How does an antibody grip a helical surface where acids, bases and histidines sit among only a few hydrophobic side chains? That is the problem posed by our site on the phage gp6-like head-tail connector protein from Rhizobiaceae.

Here is the target: MDQTRRFDDLDGGEAAGTARLNLEARMTVLEIVSITSLAMALDTSENANVDHAKGIASLILDTVHHRCRELGMTDEGSQSAHRYADELLSTALLSLYPNG

And here is our starting antibody Fv: VH: DVQLQESGPSLVKPSQTLSLTCSVTGDSITSNEWSWIRKFPGNRLEYMGYVNRDGGTVYNPSLKSRISITRDTSKNQYYLDLNSVTTEDTATYYCANNSLEYWGQGTLVTVSA VL: DIVLTQSPATLSVTPGNSVSLSCRASQSVLTALHWYQQKSHESPRLLIKYASLSMSGIPSRFSGSGSGTDFTLSINSVETEDFGMYFCQQDATSSRTFGGGTKLEIK

The predicted pose of the binder on its target:
């Protein structure tokens, strides 16, 4: 049951504020899910697996760069995507290895 | 393991086209992306470009009017063509995968009259 | 085009001592900065990707740091097999520019 549909999406100041809040909430959830999933994928129980975590992080960044080039993104757009990927990866890695 | 081997002429005359072949073993040419890099006398490295999985290419802007990277999937090879060479194109040429983790041994090409 | 300036051009070190190699970019490359080692008559060897992510099999004495325009490759307790050329390389633009290199040599 979708309770948000009972209040029609509204145009105007309050409707724009509600849509913005909904978008911000969705982005927050996606960010939390992404960081948690990365932490689980990067999690190592021993020091030997730190190389594996670095390998996964490198693969993610490579994939972001390759996809940006395939989409024909500008250098500025590609750098924005890289910055966000770095933020997610850094957050996940700091949660697992706070001192590096 | 992926292995790459460059081959082609070691001497090319100015204004001609420099043509090199990279033979890839241990991976299919269509399963990865493949690069060319060159090293000038004096230890300066220059990234030249790559061919992606679909056969599309991305080139260093400094070379875009002169460079062509192609491939032959039946031979598991990819190629470098550099047009209108001058003595300034004298370098050791390397093939590599796009992440630049696996490199060939390099082949010296001299451009001289 | 992004210029990468490596300093010093030559670094003389006694084995066992630690060194830091500098790479400065003319504009921000975020963390899209990689480090390579090249010994005489060998192909380049990728050491570190994305400023700080060491490749598998690289000795732990190698580490990278930095973001934006200033980057450092650190080698703790240099060993005799570490002598050679070191290059940084940016991956923020399609030119994927290399620095001019630092020669690490025995003092």
């Amino acid at each position: 049951m979708d309770q948000t549909r009972r209040f029609d999406d509204l145009d105007g100041g309050e409707a724009a504020g509600t849509a913005r809040l909904n978008l911000e909430a969705r982005m927050t959830v996606l960010e939390i899910v992404s960081i948690t999933s990365l932490a689980m994928a990067l999690d190592t129980s021993e020091n030997a697996n730190v190389d594996h975590a670095k390998g996964i992080a490198s693969l993610i960044l490579d994939t972001v760069h390759h996809r940006c080039r395939e989409l024909g993104m500008t250098d500025e757009g590609s750098q924005s995507a890289h910055r966000y990927a770095d933020e997610l990866l850094s957050t996940a890695l700091l949660s697992l290895y706070p001192n590096g | 393991d992926v292995q790459l081997q460059e081959s082609g002429p070691s001497l090319v005359k100015p204004s001609q086209t420099l043509s090199l072949t990279c033979s890839v073993t241990g991976d299919s040419i269509t399963s990865n992306e493949w690069s060319w890099i060159r090293k000038f006398p004096g230890n300066r490295l220059e990234y030249m470009g790559y061919v992606n999985r679909d056969g599309g290419t991305v080139y260093n802007p400094s070379l875009k009017s002169r460079i062509s990277i192609t491939r032959d999937t039946s031979k598991n090879q990819y190629y470098l063509d550099l047009n209108s060479v001058t003595t300034e194109d004298t370098a050791t040429y390397y093939c590599a995968n796009n992440s630049l983790e696996y490199w060939g041994q390099g082949t010296l090409v001299t451009v001289s009259a | 085009d992004i210029v990468l300036t490596q300093s010093p051009a030559t670094l003389s070190v006694t084995p066992g001592n630690s060194v830091s190699l500098s790479c400065r970019a003319s504009q921000s490359v975020l963390t899209a900065l990689h480090w390579y080692q090249q010994k005489s008559h060998e192909s380049p060897r990728l050491l570190i990707k994305y400023a700080s992510l060491s490749m598998s099999g690289i000795p732990s004495r190698f580490s990278g740091s930095g973001s934006g325009t200033d980057f450092t490759l650190s080698i703790n307790s240099v060993e005799t097999e570490d002598f050679g050329m070191y290059f940084c390389q940016q991956d923020a633009t399609s030119s994927r520019t290399f620095g001019g290199g630092t020669k690490l040599e025995i003092k």

Numbering runs sequentially along each chain. Antibody residues carry VH or VL, and unprefixed residues are the target's. Every structure is modeled, and every verdict on binding is a prediction from the modeled interface, with nothing measured.

## Mutant 1

We begin with VH N98S in CDR-H3 and VL A92N in CDR-L3, and predicted affinity holds steady. The serine gives up a hydrogen bond to H66, while the new asparagine rests against Q79, which alanine only grazed. Loss and gain may cancel. The starting design remains the current lead.

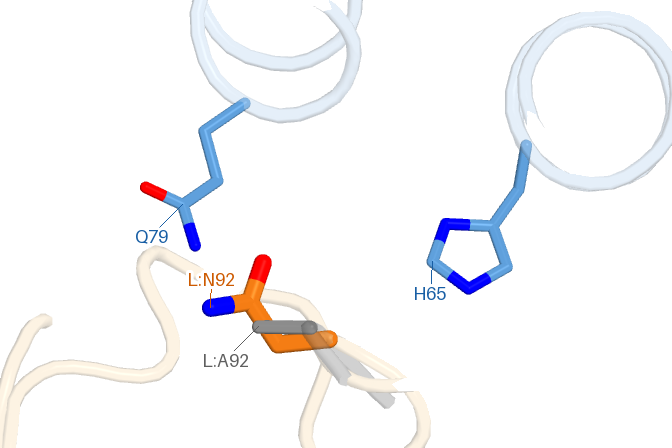
VL A92N near H65 and Q79, with the old side chain gray, the new one orange and target residues blue. Dashes in these pictures mark polar contacts in a single prediction; the discussion ignores those that don't recur across predictions.

## Mutant 2

VL L30D and VL A32T, both in CDR-L1, are together predicted to be helpful. Leucine lay against Q79, H82 and R83; aspartate hydrogen-bonds to Q79 and forms a salt bridge with R83. Threonine meets H65 and hydrogen-bonds to H82, both barely within alanine's reach. Polar partners seem to suit this polar stretch, and we carry both forward.

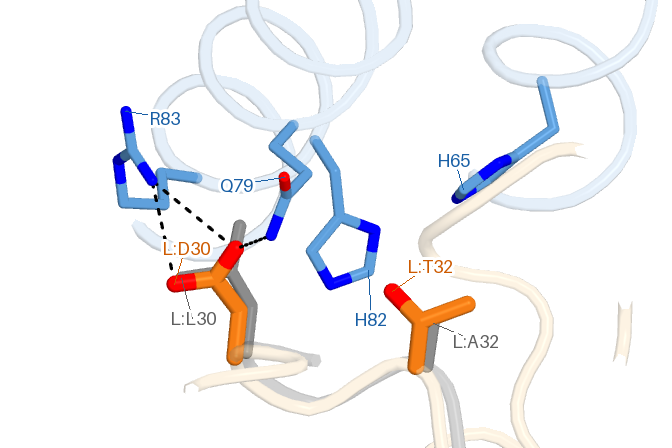
VL L30D and VL A32T with H65, Q79, H82 and R83.

## Mutant 3

With VL D30W and VL A92N, predicted affinity falls. No reliable pose emerges, so the new contacts are unknown. Tryptophan cannot keep aspartate's salt bridge to R83, which is one plausible cost.

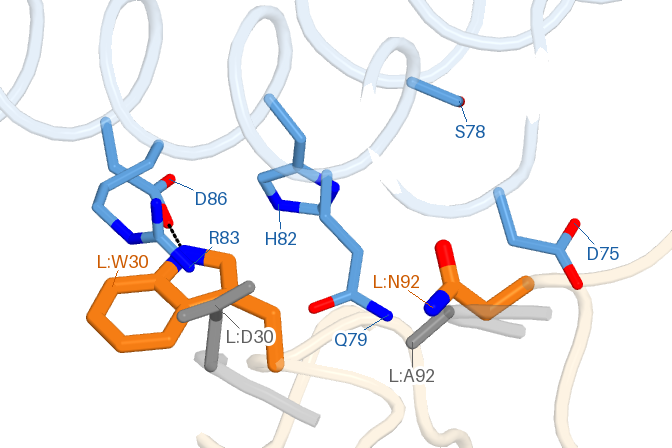
VL D30W and VL A92N near Q79, H82 and R83.

## Mutant 4

Moving to CDR-L2, VL Y50F with VL L53E underperforms badly in silico and cannot be placed with confidence. Phenylalanine lacks the hydroxyl of a tyrosine that hydrogen-bonds to D62, and glutamate brings charge where leucine lay against K54, A57 and S58. Either could be responsible.

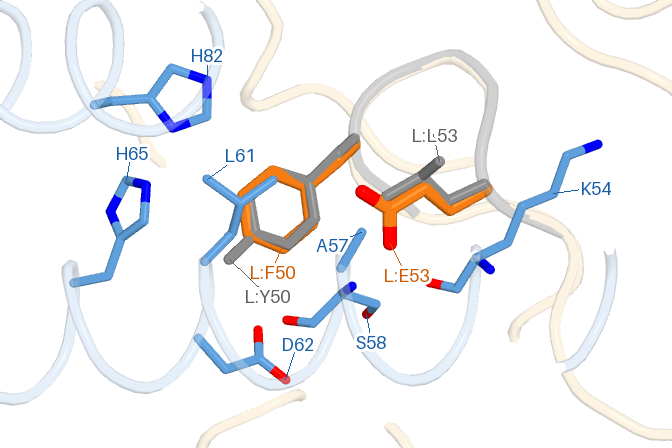
VL Y50F and VL L53E, laid onto the earlier pose, near K54, A57, S58 and D62.

## Mutant 5

VH R53E reverses a charge in CDR-H2 and is computed to be favorable. Both side chains hydrogen-bond to H66, but glutamate loses arginine's packing there and sits near the like-charged E70. These contacts do not explain the gain. The replacement joins the current lead.

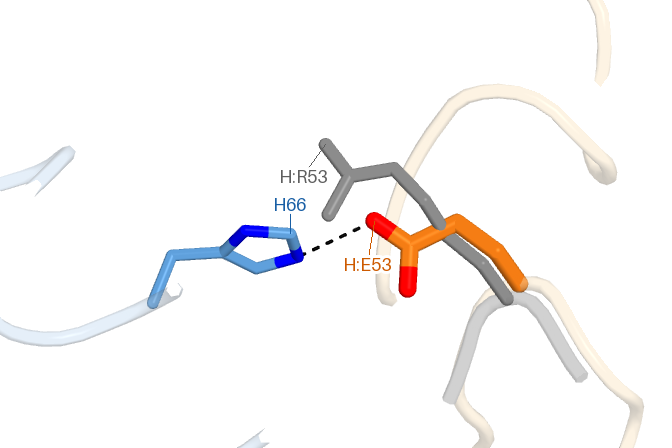
VH R53E beside H66.

## Mutant 6

VL T31D in CDR-L1 and VL S94R in CDR-L3 are expected to reduce affinity sharply, and the pose becomes uncertain. In the current lead, threonine hydrogen-bonds to H82 and D86, and serine has a backbone hydrogen bond with D75. An acid beside D86 may be repelled, though the bulky arginine could also contribute.

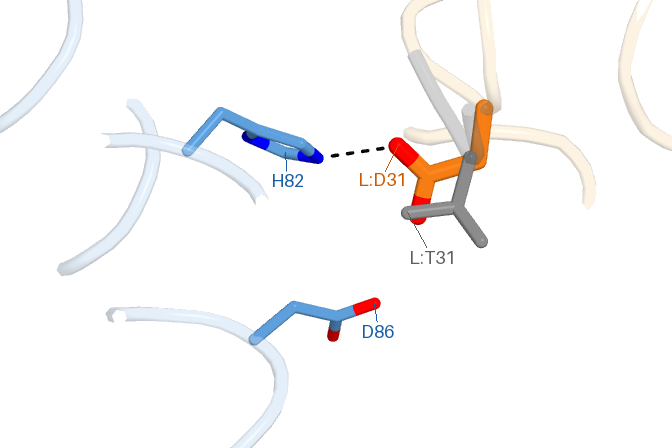
VL T31D with H82 and D86.

## Mutant 7

Now take VL S52R in CDR-L2 with VL D91I in CDR-L3: predicted affinity rises. Serine hardly reached K54, whereas the long arginine makes a salt bridge with D86 and a hydrogen bond to S90. Isoleucine, like the aspartate before it, only brushes the target. Nearby, VL T32 shifts its hydrogen bond from H82 to Q79. Arginine looks the likelier contributor, but it is never tested alone, and we keep both.

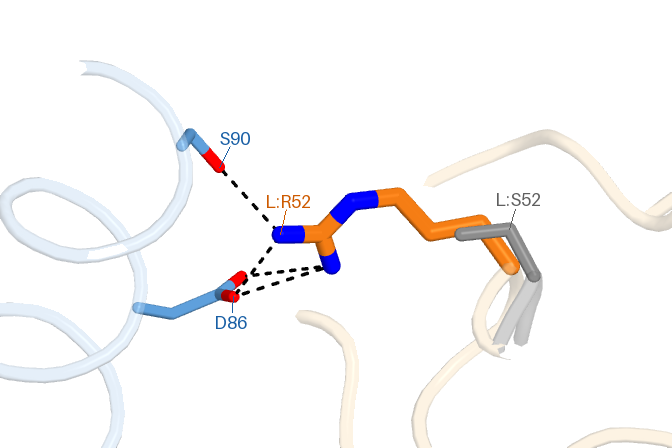
VL S52R with D86 and S90.

## Mutant 8

VH N98F and VL R96Y, one in each CDR3, are predicted to be harmless, with no gain. Asparagine barely reached R69, and arginine put a like charge near it. Now phenylalanine lies against H65 and H66, and tyrosine hydrogen-bonds to H65. However, VH E33 loses its salt bridge to R69 and VH E53 its hydrogen bond to H66, perhaps offsetting this. The current lead stays.

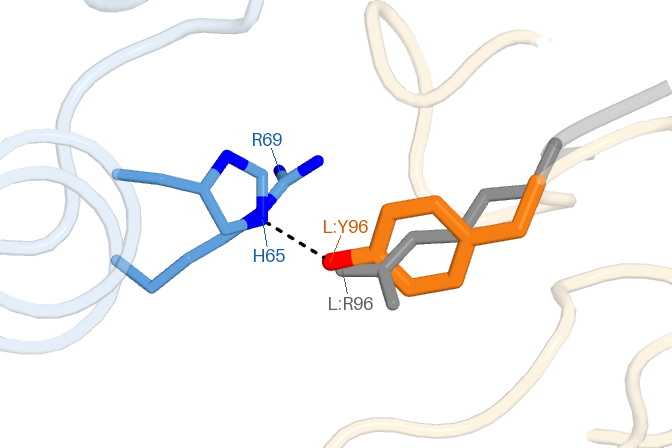
VL R96Y with H65 and R69.

## Mutant 9

VL T32A restores the starting alanine and is computed to be unfavorable. Alanine still touches H82, with a backbone hydrogen bond, but threonine's hydrogen bond to Q79 disappears, as do those from VL V29 and VL D30. Threonine apparently helps hold the loop against Q79.

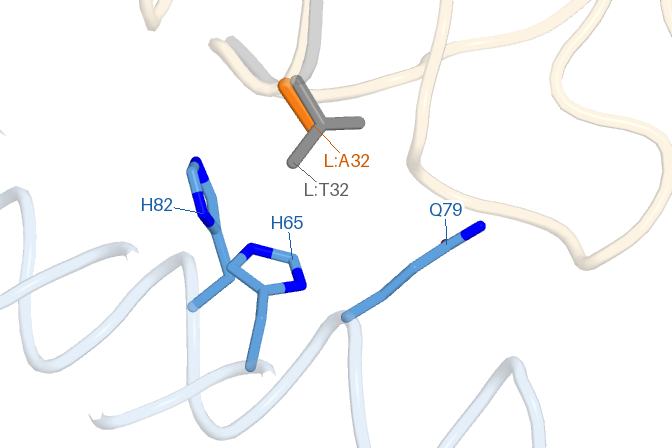
VL T32A with H65, Q79 and H82.

## Mutant 10

With VL Y50H alone, predicted affinity falls steeply, and no dependable pose remains. Tyrosine contacts S58, L61, H65 and H82 while hydrogen-bonding to both the side chain and backbone of D62. The smaller histidine probably cannot do both jobs.

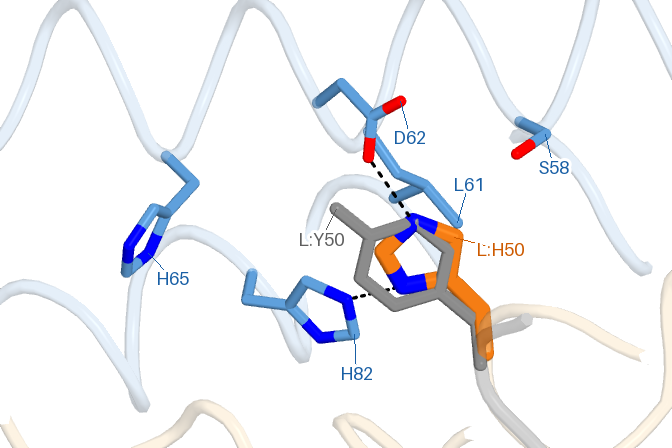
VL Y50H among S58, L61, D62, H65 and H82.

## Mutant 11

VL I91T makes no real difference in silico. Isoleucine skims H65 and Q79, and threonine skims only Q79, suggesting that neither contributes much. We stay with isoleucine.

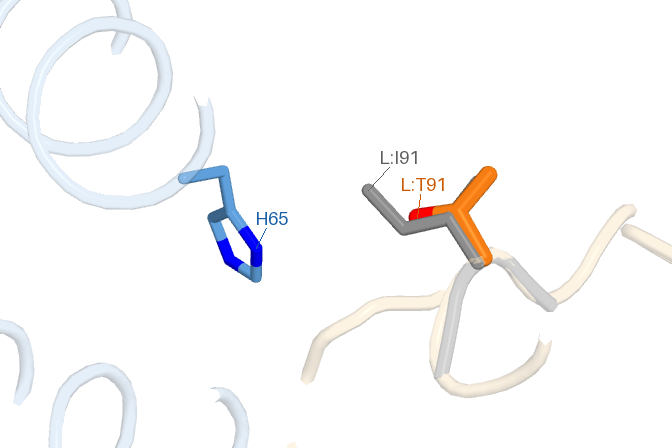
VL I91T near H65.

## Mutant 12

Back in CDR-L2, VL L53Y is computed to be neutral. The ring keeps leucine's contacts with K54, A57 and S58 and extends to L61 and L93. Broader contact evidently does not guarantee a gain, and leucine stays in the current lead.

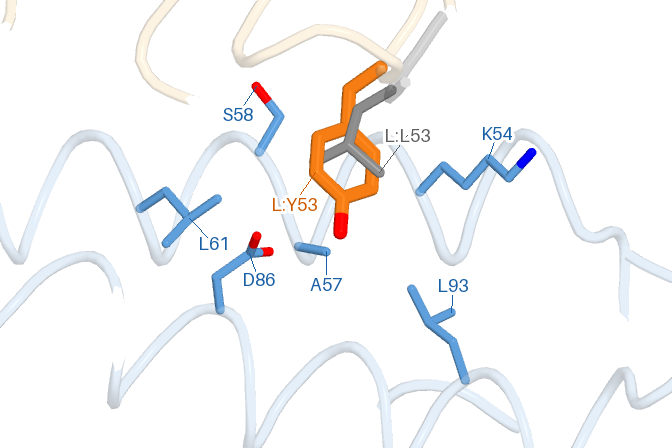
VL L53Y with K54, A57, S58, L61 and L93.

## Mutant 13

VL T32I together with VL Y50M is predicted to be very harmful, leaving no trustworthy pose. Both replacements remove a hydroxyl, from residues that hydrogen-bonded to Q79 and D62 respectively. Hydrophobic bulk seems a poor substitute, although we cannot divide the blame.

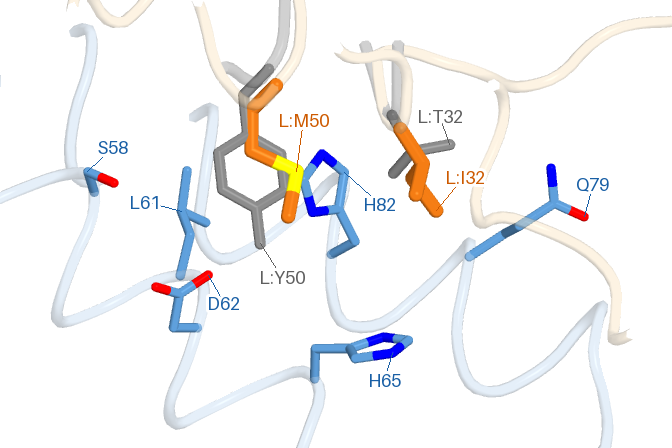
VL Y50M and VL T32I near D62, H65, Q79 and H82.

## Mutant 14

Combine VL V29I in CDR-L1 with VL L53K, and the mutant underperforms by a wide margin in silico. Isoleucine preserves valine's backbone hydrogen bond to Q79. Lysine keeps leucine's contacts, reaches L61 and pairs with D86, but VL R52 loses its own bridge to that acid. The neighboring cations may be competing for one partner.

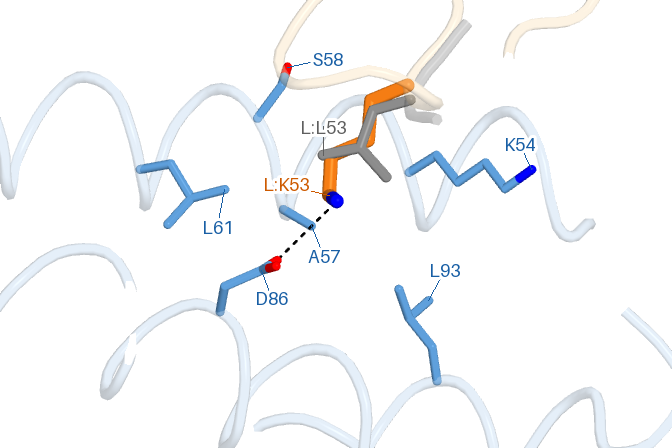
VL L53K with K54, A57, S58, L61 and D86.

## Mutant 15

VL D30Y and VL A92S are expected to reduce affinity greatly. Tyrosine leans on Q79 and R83 without aspartate's hydrogen bond or salt bridge, while serine trades alanine's packing against Q79 for a hydrogen bond. As with tryptophan earlier, losing the acid opposite R83 is a likely cause.

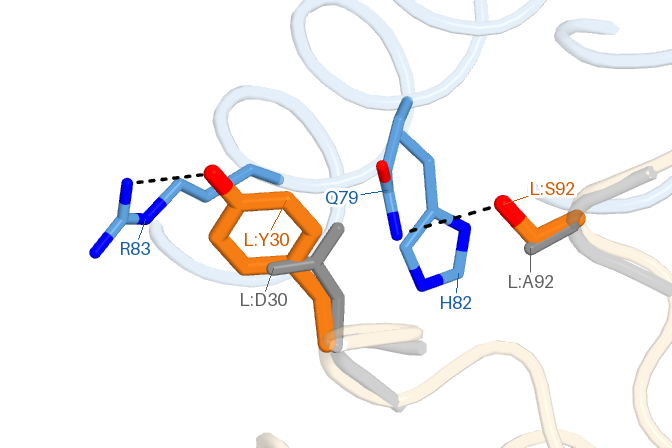
VL D30Y and VL A92S with Q79, H82 and R83.

## Mutant 16

VH N98F, this time with VL L53F, outperforms the current lead in silico, and we adopt both. VH F98 lies against R69, which asparagine scarcely touched. VL F53 adds L61 and L93 to leucine's contacts. Tyrosine reached the same residues without benefit, so either this patch prefers a ring with no hydroxyl, or the gain depends on VH F98.

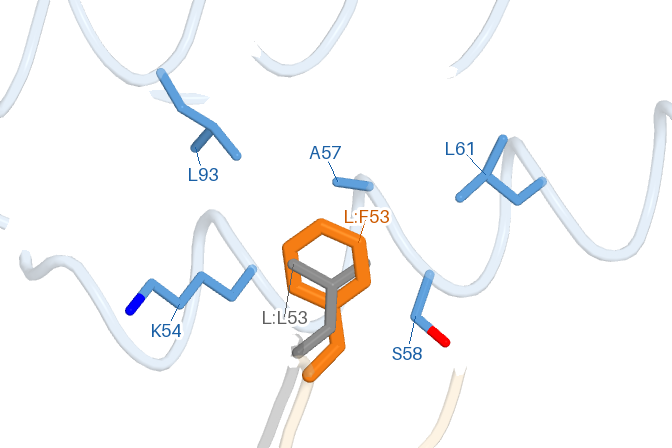
VL L53F with K54, A57, S58, L61 and L93.

## Mutant 17

VL F53R is computed to be strongly unfavorable. Arginine gains a salt bridge to D86 and a hydrogen bond to S90, but gives up packing against K54, S58 and L93. Those polar partners already serve VL R52, so duplicating them probably cannot repay the lost nonpolar cover.

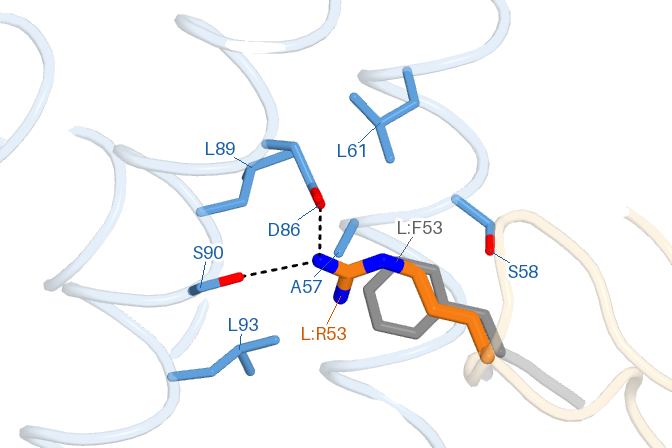
VL F53R with A57, L61, D86, S90 and L93.

## What this target wants

The best design is mutant 16, predicted to bind far better than the start. It carries VH R53E, VH N98F, VL L30D, VL A32T, VL S52R, VL L53F and VL D91I.

Here is its sequence: VH: DVQLQESGPSLVKPSQTLSLTCSVTGDSITSNEWSWIRKFPGNRLEYMGYVNEDGGTVYNPSLKSRISITRDTSKNQYYLDLNSVTTEDTATYYCANFSLEYWGQGTLVTVSA VL: DIVLTQSPATLSVTPGNSVSLSCRASQSVDTTLHWYQQKSHESPRLLIKYARFSMSGIPSRFSGSGSGTDFTLSINSVETEDFGMYFCQQIATSSRTFGGGTKLEIK

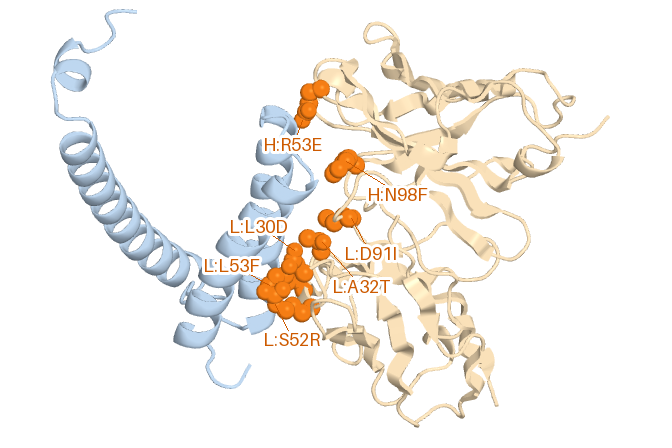
The final complex, with the target pale blue, the binder pale orange and side chains that differ from the start as orange spheres.

The predictions favor an interface carried mainly by VL. In CDR-L1, they favor small polar side chains: an acid at VL 30 for R83, and threonines at VL 31 and VL 32 for D86, H82 and Q79. In CDR-L2, they favor tyrosine at VL 50, which shares D62 with the framework's VL K49, arginine at VL 52 for D86 and S90, and an uncharged, hydrophobic side chain at VL 53. On the other chain, VH E53 meets H66, while VH E33, VH Y50 and VH F98 surround R69.

By the same predictions, we should avoid large aromatics at VL 30, an acid at VL 31, loss of the hydroxyl at VL 32 or VL 50, and either charge at VL 53, remembering that several of these warnings come from paired replacements.